A nanobody against an HNH endonuclease

An arginine, with a long aliphatic stem and a charged tip, marked the helical part of the site on the target, an HNH endonuclease from Hyphomicrobiales. All structures and binding outcomes here were computed, and no affinity measurement backs them.

The target sequence: MPKLRRLRDDAYNRQDGHCWYCGRLMSPADGIDSSRCTAEHLLPQCEGGKDKRDNVVAACWLCNSRRHRRKVPLSPEAYYIHVRALIAEGRWHVRCWMPDRILS

The starting nanobody, numbered sequentially along the chain: QVQLQESGGGLVQAGGSLRLSCAASGTISSFNYMGWYRQAPGKERELVAGILKSGFTAYADSVKSRFTISRDNAKNTVYLQMNSLKPEDTAVYYCAALWPFSTASFYWGQGTQVTVSS

That arginine was the target's Arg84, against which the binder's CDR3 laid Leu98 and Phe106. The binder's Tyr33, Leu52, Phe56 and Ala58 gathered around the target's Ile81. Every substitution below was in the binder, and each variant was built on and compared with the running best, initially the starting design.

Phe56Tyr, in CDR2, had a strongly negative predicted effect. The phenylalanine had rested on the target's Glu77, Ala78 and Ile81, whereas the variant could not be placed reliably. Only a hydroxyl had been added, which suggested little tolerance for extra length or polarity at the ring's tip.

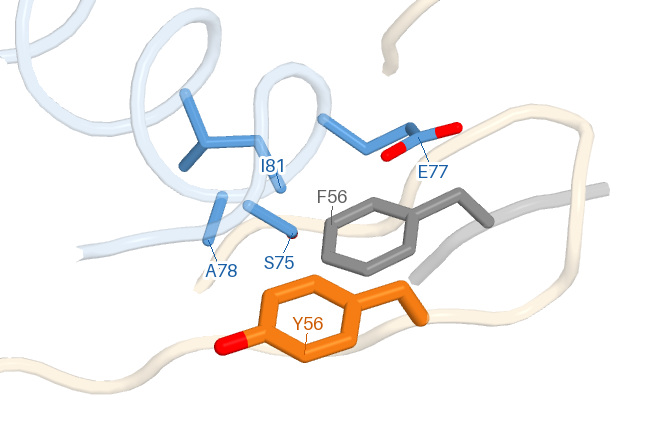
Phe56Tyr beside the target's Glu77, Ala78 and Ile81, with the old side chain gray, the new one orange and target residues blue. The close-ups each come from a single predicted structure, whose polar contacts are dashed; a bond that most other predictions lack is treated as absent in the text.

With Leu52Met, Phe56Lys and Phe101Val, predicted affinity decreased sharply. Leu52 in CDR2 had covered the target's Glu77, Tyr80 and Ile81, and Phe101 in CDR3 its Gln15 and Trp20. No dependable complex emerged. A charged lysine replacing the ring at 56 was a plausible culprit, but the substitutions could not be separated.

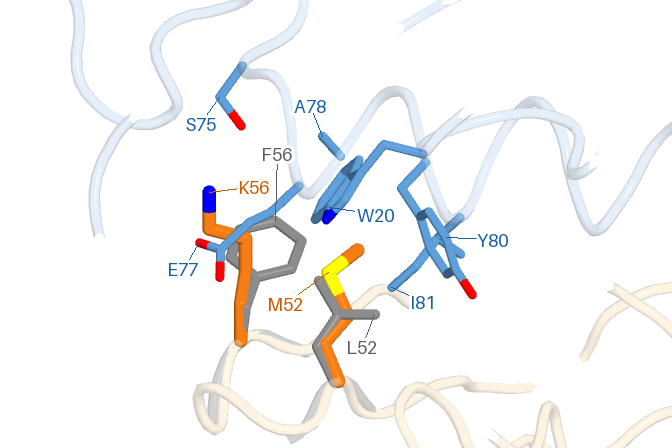
Leu52Met and Phe56Lys, laid onto the earlier pose, near the target's Glu77, Ala78, Tyr80 and Ile81.

Ser54Ala, Phe101Tyr and Phe106Leu together had a large negative predicted effect, leaving the binding mode uncertain. Alanine lacked the hydroxyl through which Ser54 in CDR2 had hydrogen-bonded to the target's Glu77, and leucine removed a ring from its Arg84 and Ala88. Either loss, or the new hydroxyl at 101, could have mattered.

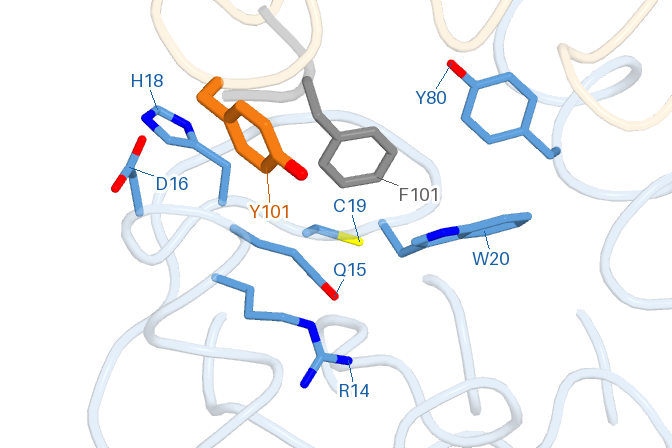
Phe101Tyr, laid onto the earlier pose, near the target's Gln15, His18 and Trp20.

Predicted affinity fell steeply with Leu52Gly, Ala58Pro and Leu98Tyr, and no convincing pose remained. Glycine removed a side chain from the target's Ile81, proline constrained the CDR2 backbone beside that same residue, and tyrosine added bulk where leucine had met Arg84. Their individual costs were unresolved.

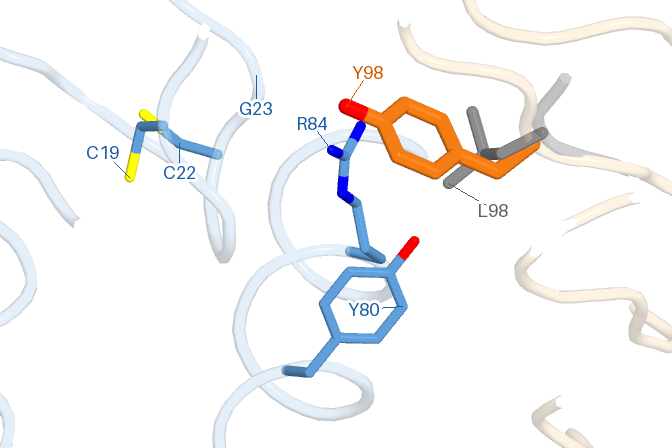
Leu98Tyr, laid onto the earlier pose, near the target's Tyr80 and Arg84.

Asn32Tyr, in CDR1, increased predicted affinity and became the running best. The asparagine had hydrogen-bonded to the target's Tyr80, while the tyrosine lay against both Tyr80 and Trp20. Broad contact with these aromatic rings was apparently worth more than the hydrogen bond.

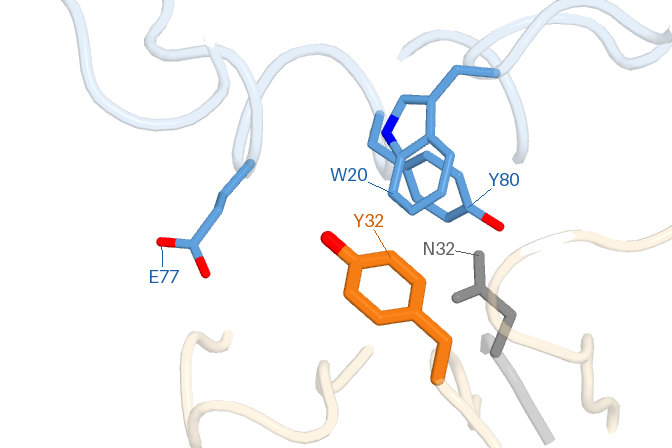
Asn32Tyr with the target's Trp20, Glu77 and Tyr80.

The predicted effect of Leu52Val was negative. Valine still touched the target's Glu77 and Ile81 but no longer Tyr80, probably because it was a carbon shorter.

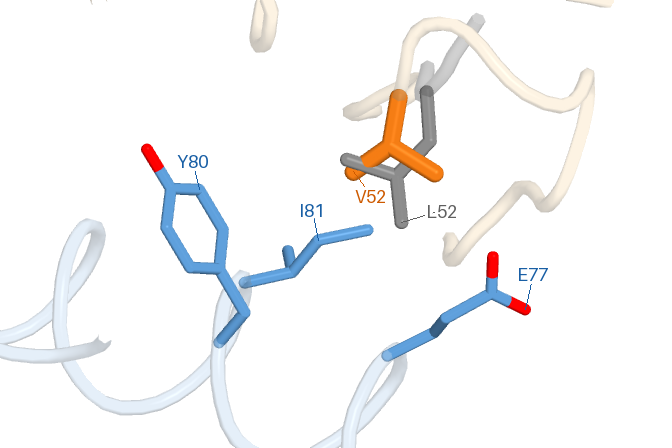
Leu52Val with the target's Glu77, Tyr80 and Ile81.

Ala104Thr, in CDR3, left predicted affinity essentially unchanged and was not kept. Alanine had sat against the target's Gly23, whereas threonine only grazed Cys22 and Arg84, and the binder's Pro100 settled onto Trp20. These small exchanges seemed to cancel.

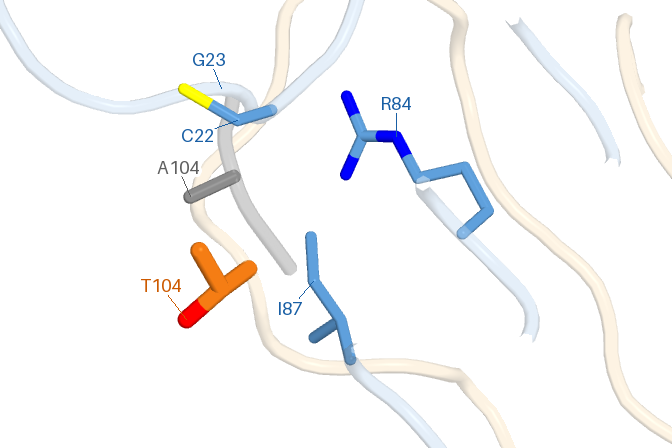
Ala104Thr with the target's Cys22, Gly23 and Arg84.

Leu52Ala produced a large decrease in predicted affinity, with no trustworthy pose. Following the valine result, this suggested that the less side chain remained to fill the space by the target's Tyr80 and Ile81, the more the modelled interface suffered.

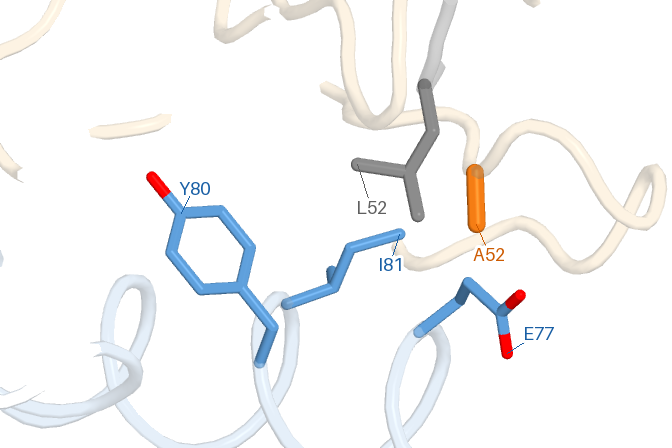
Leu52Ala with the target's Glu77, Tyr80 and Ile81.

For Phe101Trp the predicted effect was neutral, so the running best stood. The indole kept the target's Gln15 and Trp20 and exchanged Arg14 for His18. A larger ring evidently fitted, without any clear benefit.

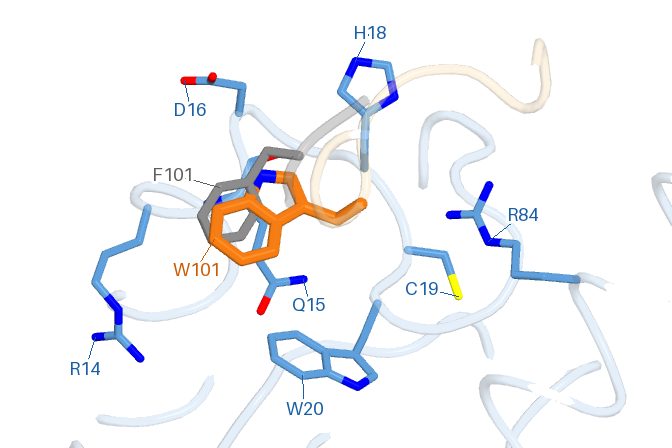
Phe101Trp, with the old binder laid onto the new pose, near the target's Arg14, Gln15, His18 and Trp20.

Combining Met34Val, Phe56Ser and Ala104Thr had a strongly negative predicted effect and gave no reliable complex. Since Ala104Thr alone had been neutral, suspicion fell on the others. Serine could hardly replace a ring over the target's Ile81, although Met34 in CDR1, which had no steady target contact, might have supported the nanobody's fold.

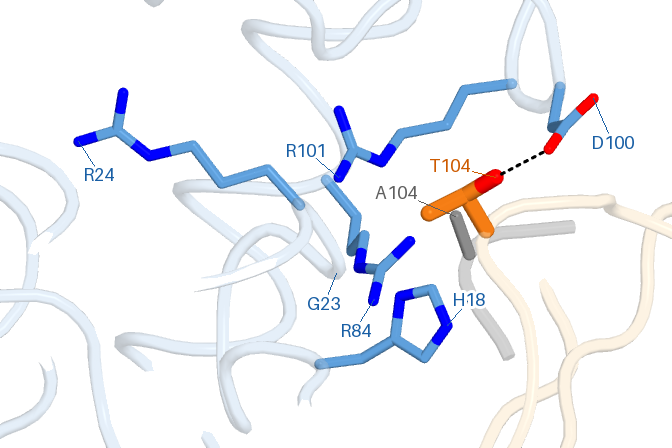
Ala104Thr with the target's His18, Gly23, Arg24 and Arg84.

Predicted affinity increased with Pro100Leu, Phe101Val and Phe106Tyr, all in CDR3, and this variant became the running best. Position 100 went from brushing the target's Trp20 to brushing Tyr80. Val101 gave up Arg14 and Gln15, kept Trp20, reached Tyr80, and hydrogen-bonded through its backbone to Tyr80 and Arg84. Tyr106 stayed on Arg84, met Ala88 and added a hydrogen bond to the Arg84 backbone. The binder's Ser102 gained Gln15 and His18, while its Tyr32 lost Trp20.

The loop seemed to have reseated against the helix, though no single substitution could be credited. Phe101Val had also appeared in a much poorer variant, so its setting probably mattered.

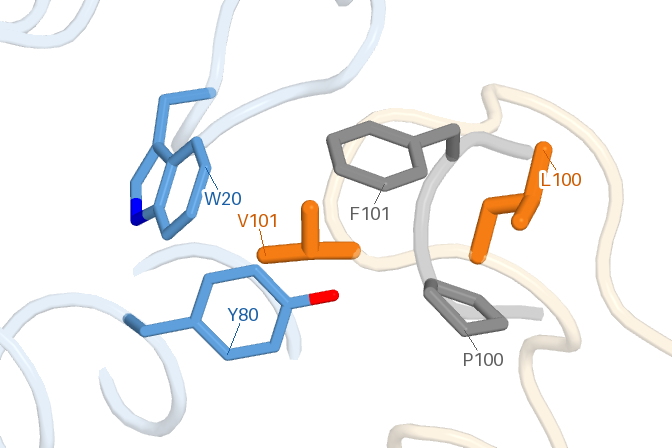
Phe101Val and Pro100Leu, with the old binder laid onto the new pose, beside the target's Trp20 and Tyr80.

Gly50Ala with Phe56Ile, both in CDR2, decreased predicted affinity. Position 50 only skimmed the target's Ile81 before and after, but Ile56 kept just Glu77, losing Ala78 and Ile81. The binder's Ser54 also lost its hydrogen bond to Glu77, though Tyr33 gained contact with Arg84. The likeliest reading was that a branched side chain could not cover the helix as the flat ring had.

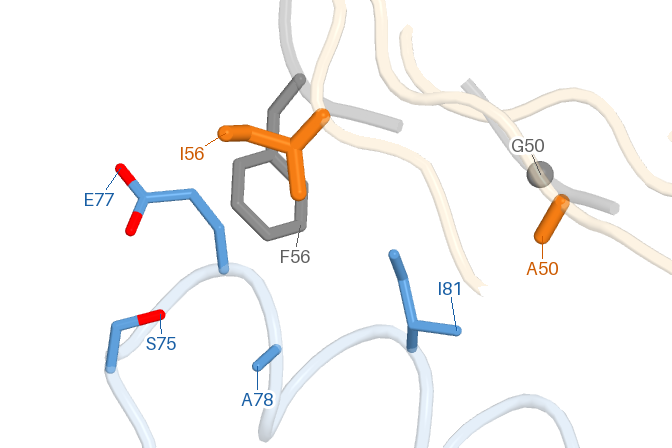
Phe56Ile and Gly50Ala with the target's Glu77, Ala78 and Ile81.

Leu52Val, tried on this newer running best, had a large negative predicted effect. Valine again lost the target's Tyr80, and the return of the binder's Tyr32 to Trp20 did not compensate. The contacts did not explain why the penalty was greater this time.

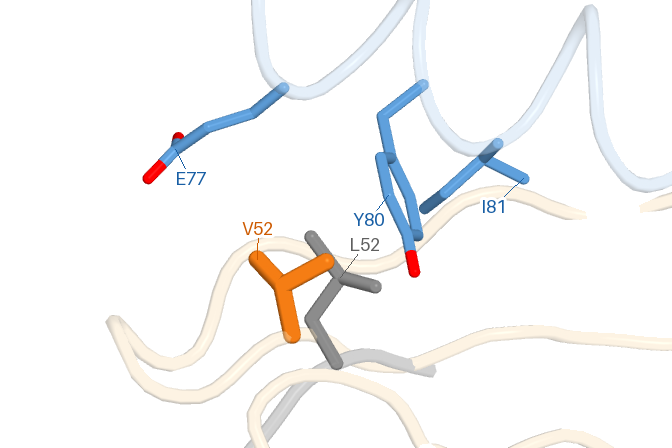
Leu52Val with the target's Glu77, Tyr80 and Ile81.

Tyr33Lys, Leu98Thr and Ala104His lowered predicted affinity drastically, and the pose became indeterminate. Tyr33 in CDR1 had lain on the target's Tyr80 and Ile81, Leu98 on Arg84, and Ala104 lightly against Gly23 and Arg84. Replacing a ring with a positive charge near that arginine looked unfavorable, but the polar threonine or larger histidine might also have contributed.

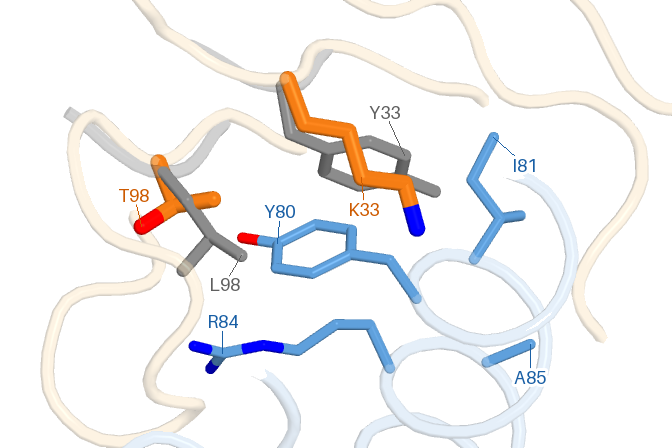
Tyr33Lys and Leu98Thr, laid onto the earlier pose, near the target's Tyr80, Ile81 and Arg84.

The predicted effect of Leu52Thr with Ser102Lys was strongly negative, with no credible placement. Threonine was both short and polar at a position where shortening alone had hurt. Lysine may additionally have crowded the target's Gln15 and His18, where the small serine had sat.

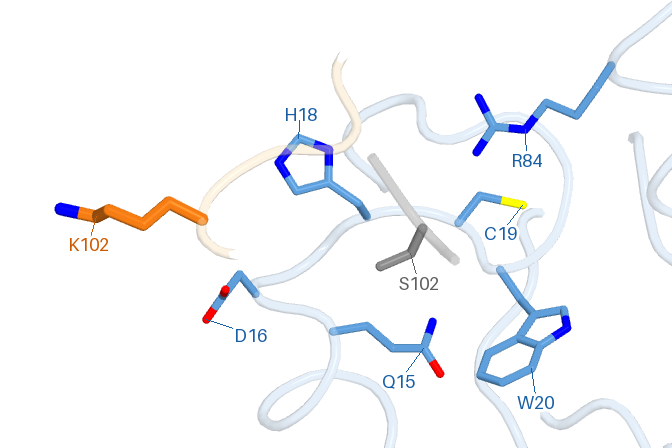
Ser102Lys, laid onto the earlier pose, near the target's Gln15, His18 and Trp20.

Leu98Val with Thr103Asp, both in CDR3, had a positive predicted effect and became the running best. Val98 still lay on the target's Arg84, and Asp103 retained the backbone hydrogen bond to it. The binder's Ala104 settled on Gly23, and its framework Leu47 gained Ile102 while losing a backbone hydrogen bond to Glu89. The binder's Glu44 also came near the like-charged Glu89. Aspartate might have complemented the arginine's charge, but no salt bridge appeared, and the contacts did not clearly explain the gain.

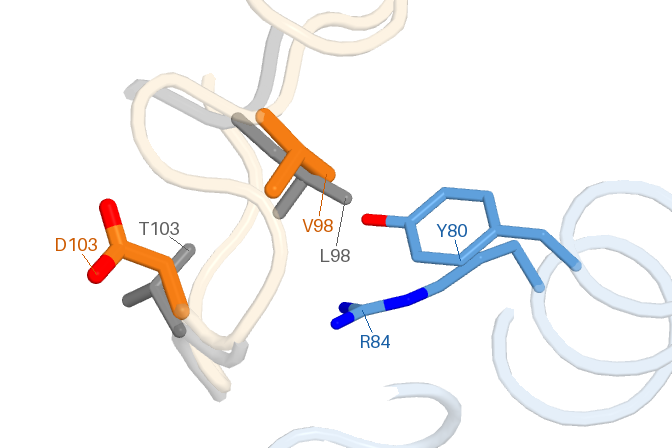
Thr103Asp and Leu98Val with the target's Tyr80 and Arg84.

That variant was the overall best, carrying Asn32Tyr, Leu98Val, Pro100Leu, Phe101Val, Thr103Asp and Phe106Tyr. Its interface was confidently modelled and its predicted affinity far above the start's.

Its sequence: QVQLQESGGGLVQAGGSLRLSCAASGTISSFYYMGWYRQAPGKERELVAGILKSGFTAYADSVKSRFTISRDNAKNTVYLQMNSLKPEDTAVYYCAAVWLVSDASYYWGQGTQVTVSS

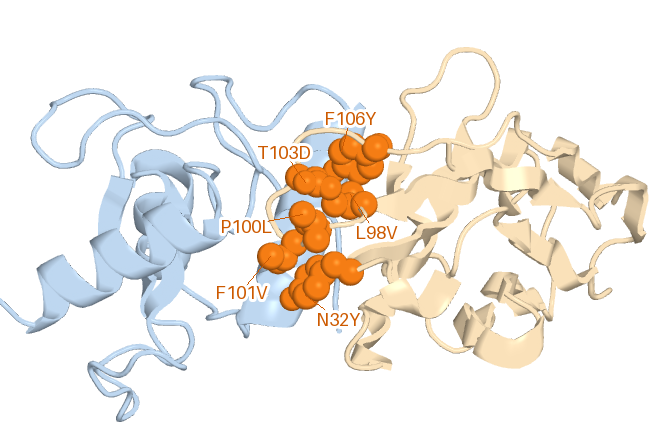
The whole final complex, with the target pale blue, the binder pale orange and side chains differing from the start as orange spheres.

The predictions favored a binder that covered the target's Tyr80 and Ile81 with aromatic and nonpolar side chains: tyrosines at 32 and 33, leucine at 52 and phenylalanine at 56, with Ser54 hydrogen-bonding to Glu77 alongside. Around the target's Arg84 they favored nonpolar packing from 98, backbone hydrogen bonds from 101 and 103, and a tyrosine at 106, although these CDR3 residues were introduced only in combinations. The binder's framework Tyr37, Leu47 and Trp108 extended the packing to the target's Ala85 and Ala88. The clearest things to avoid were shortening Leu52 and adding a hydroxyl to Phe56. Other replacements at 56, and lysines at 33 or 102, also accompanied predicted losses, but always together with other substitutions.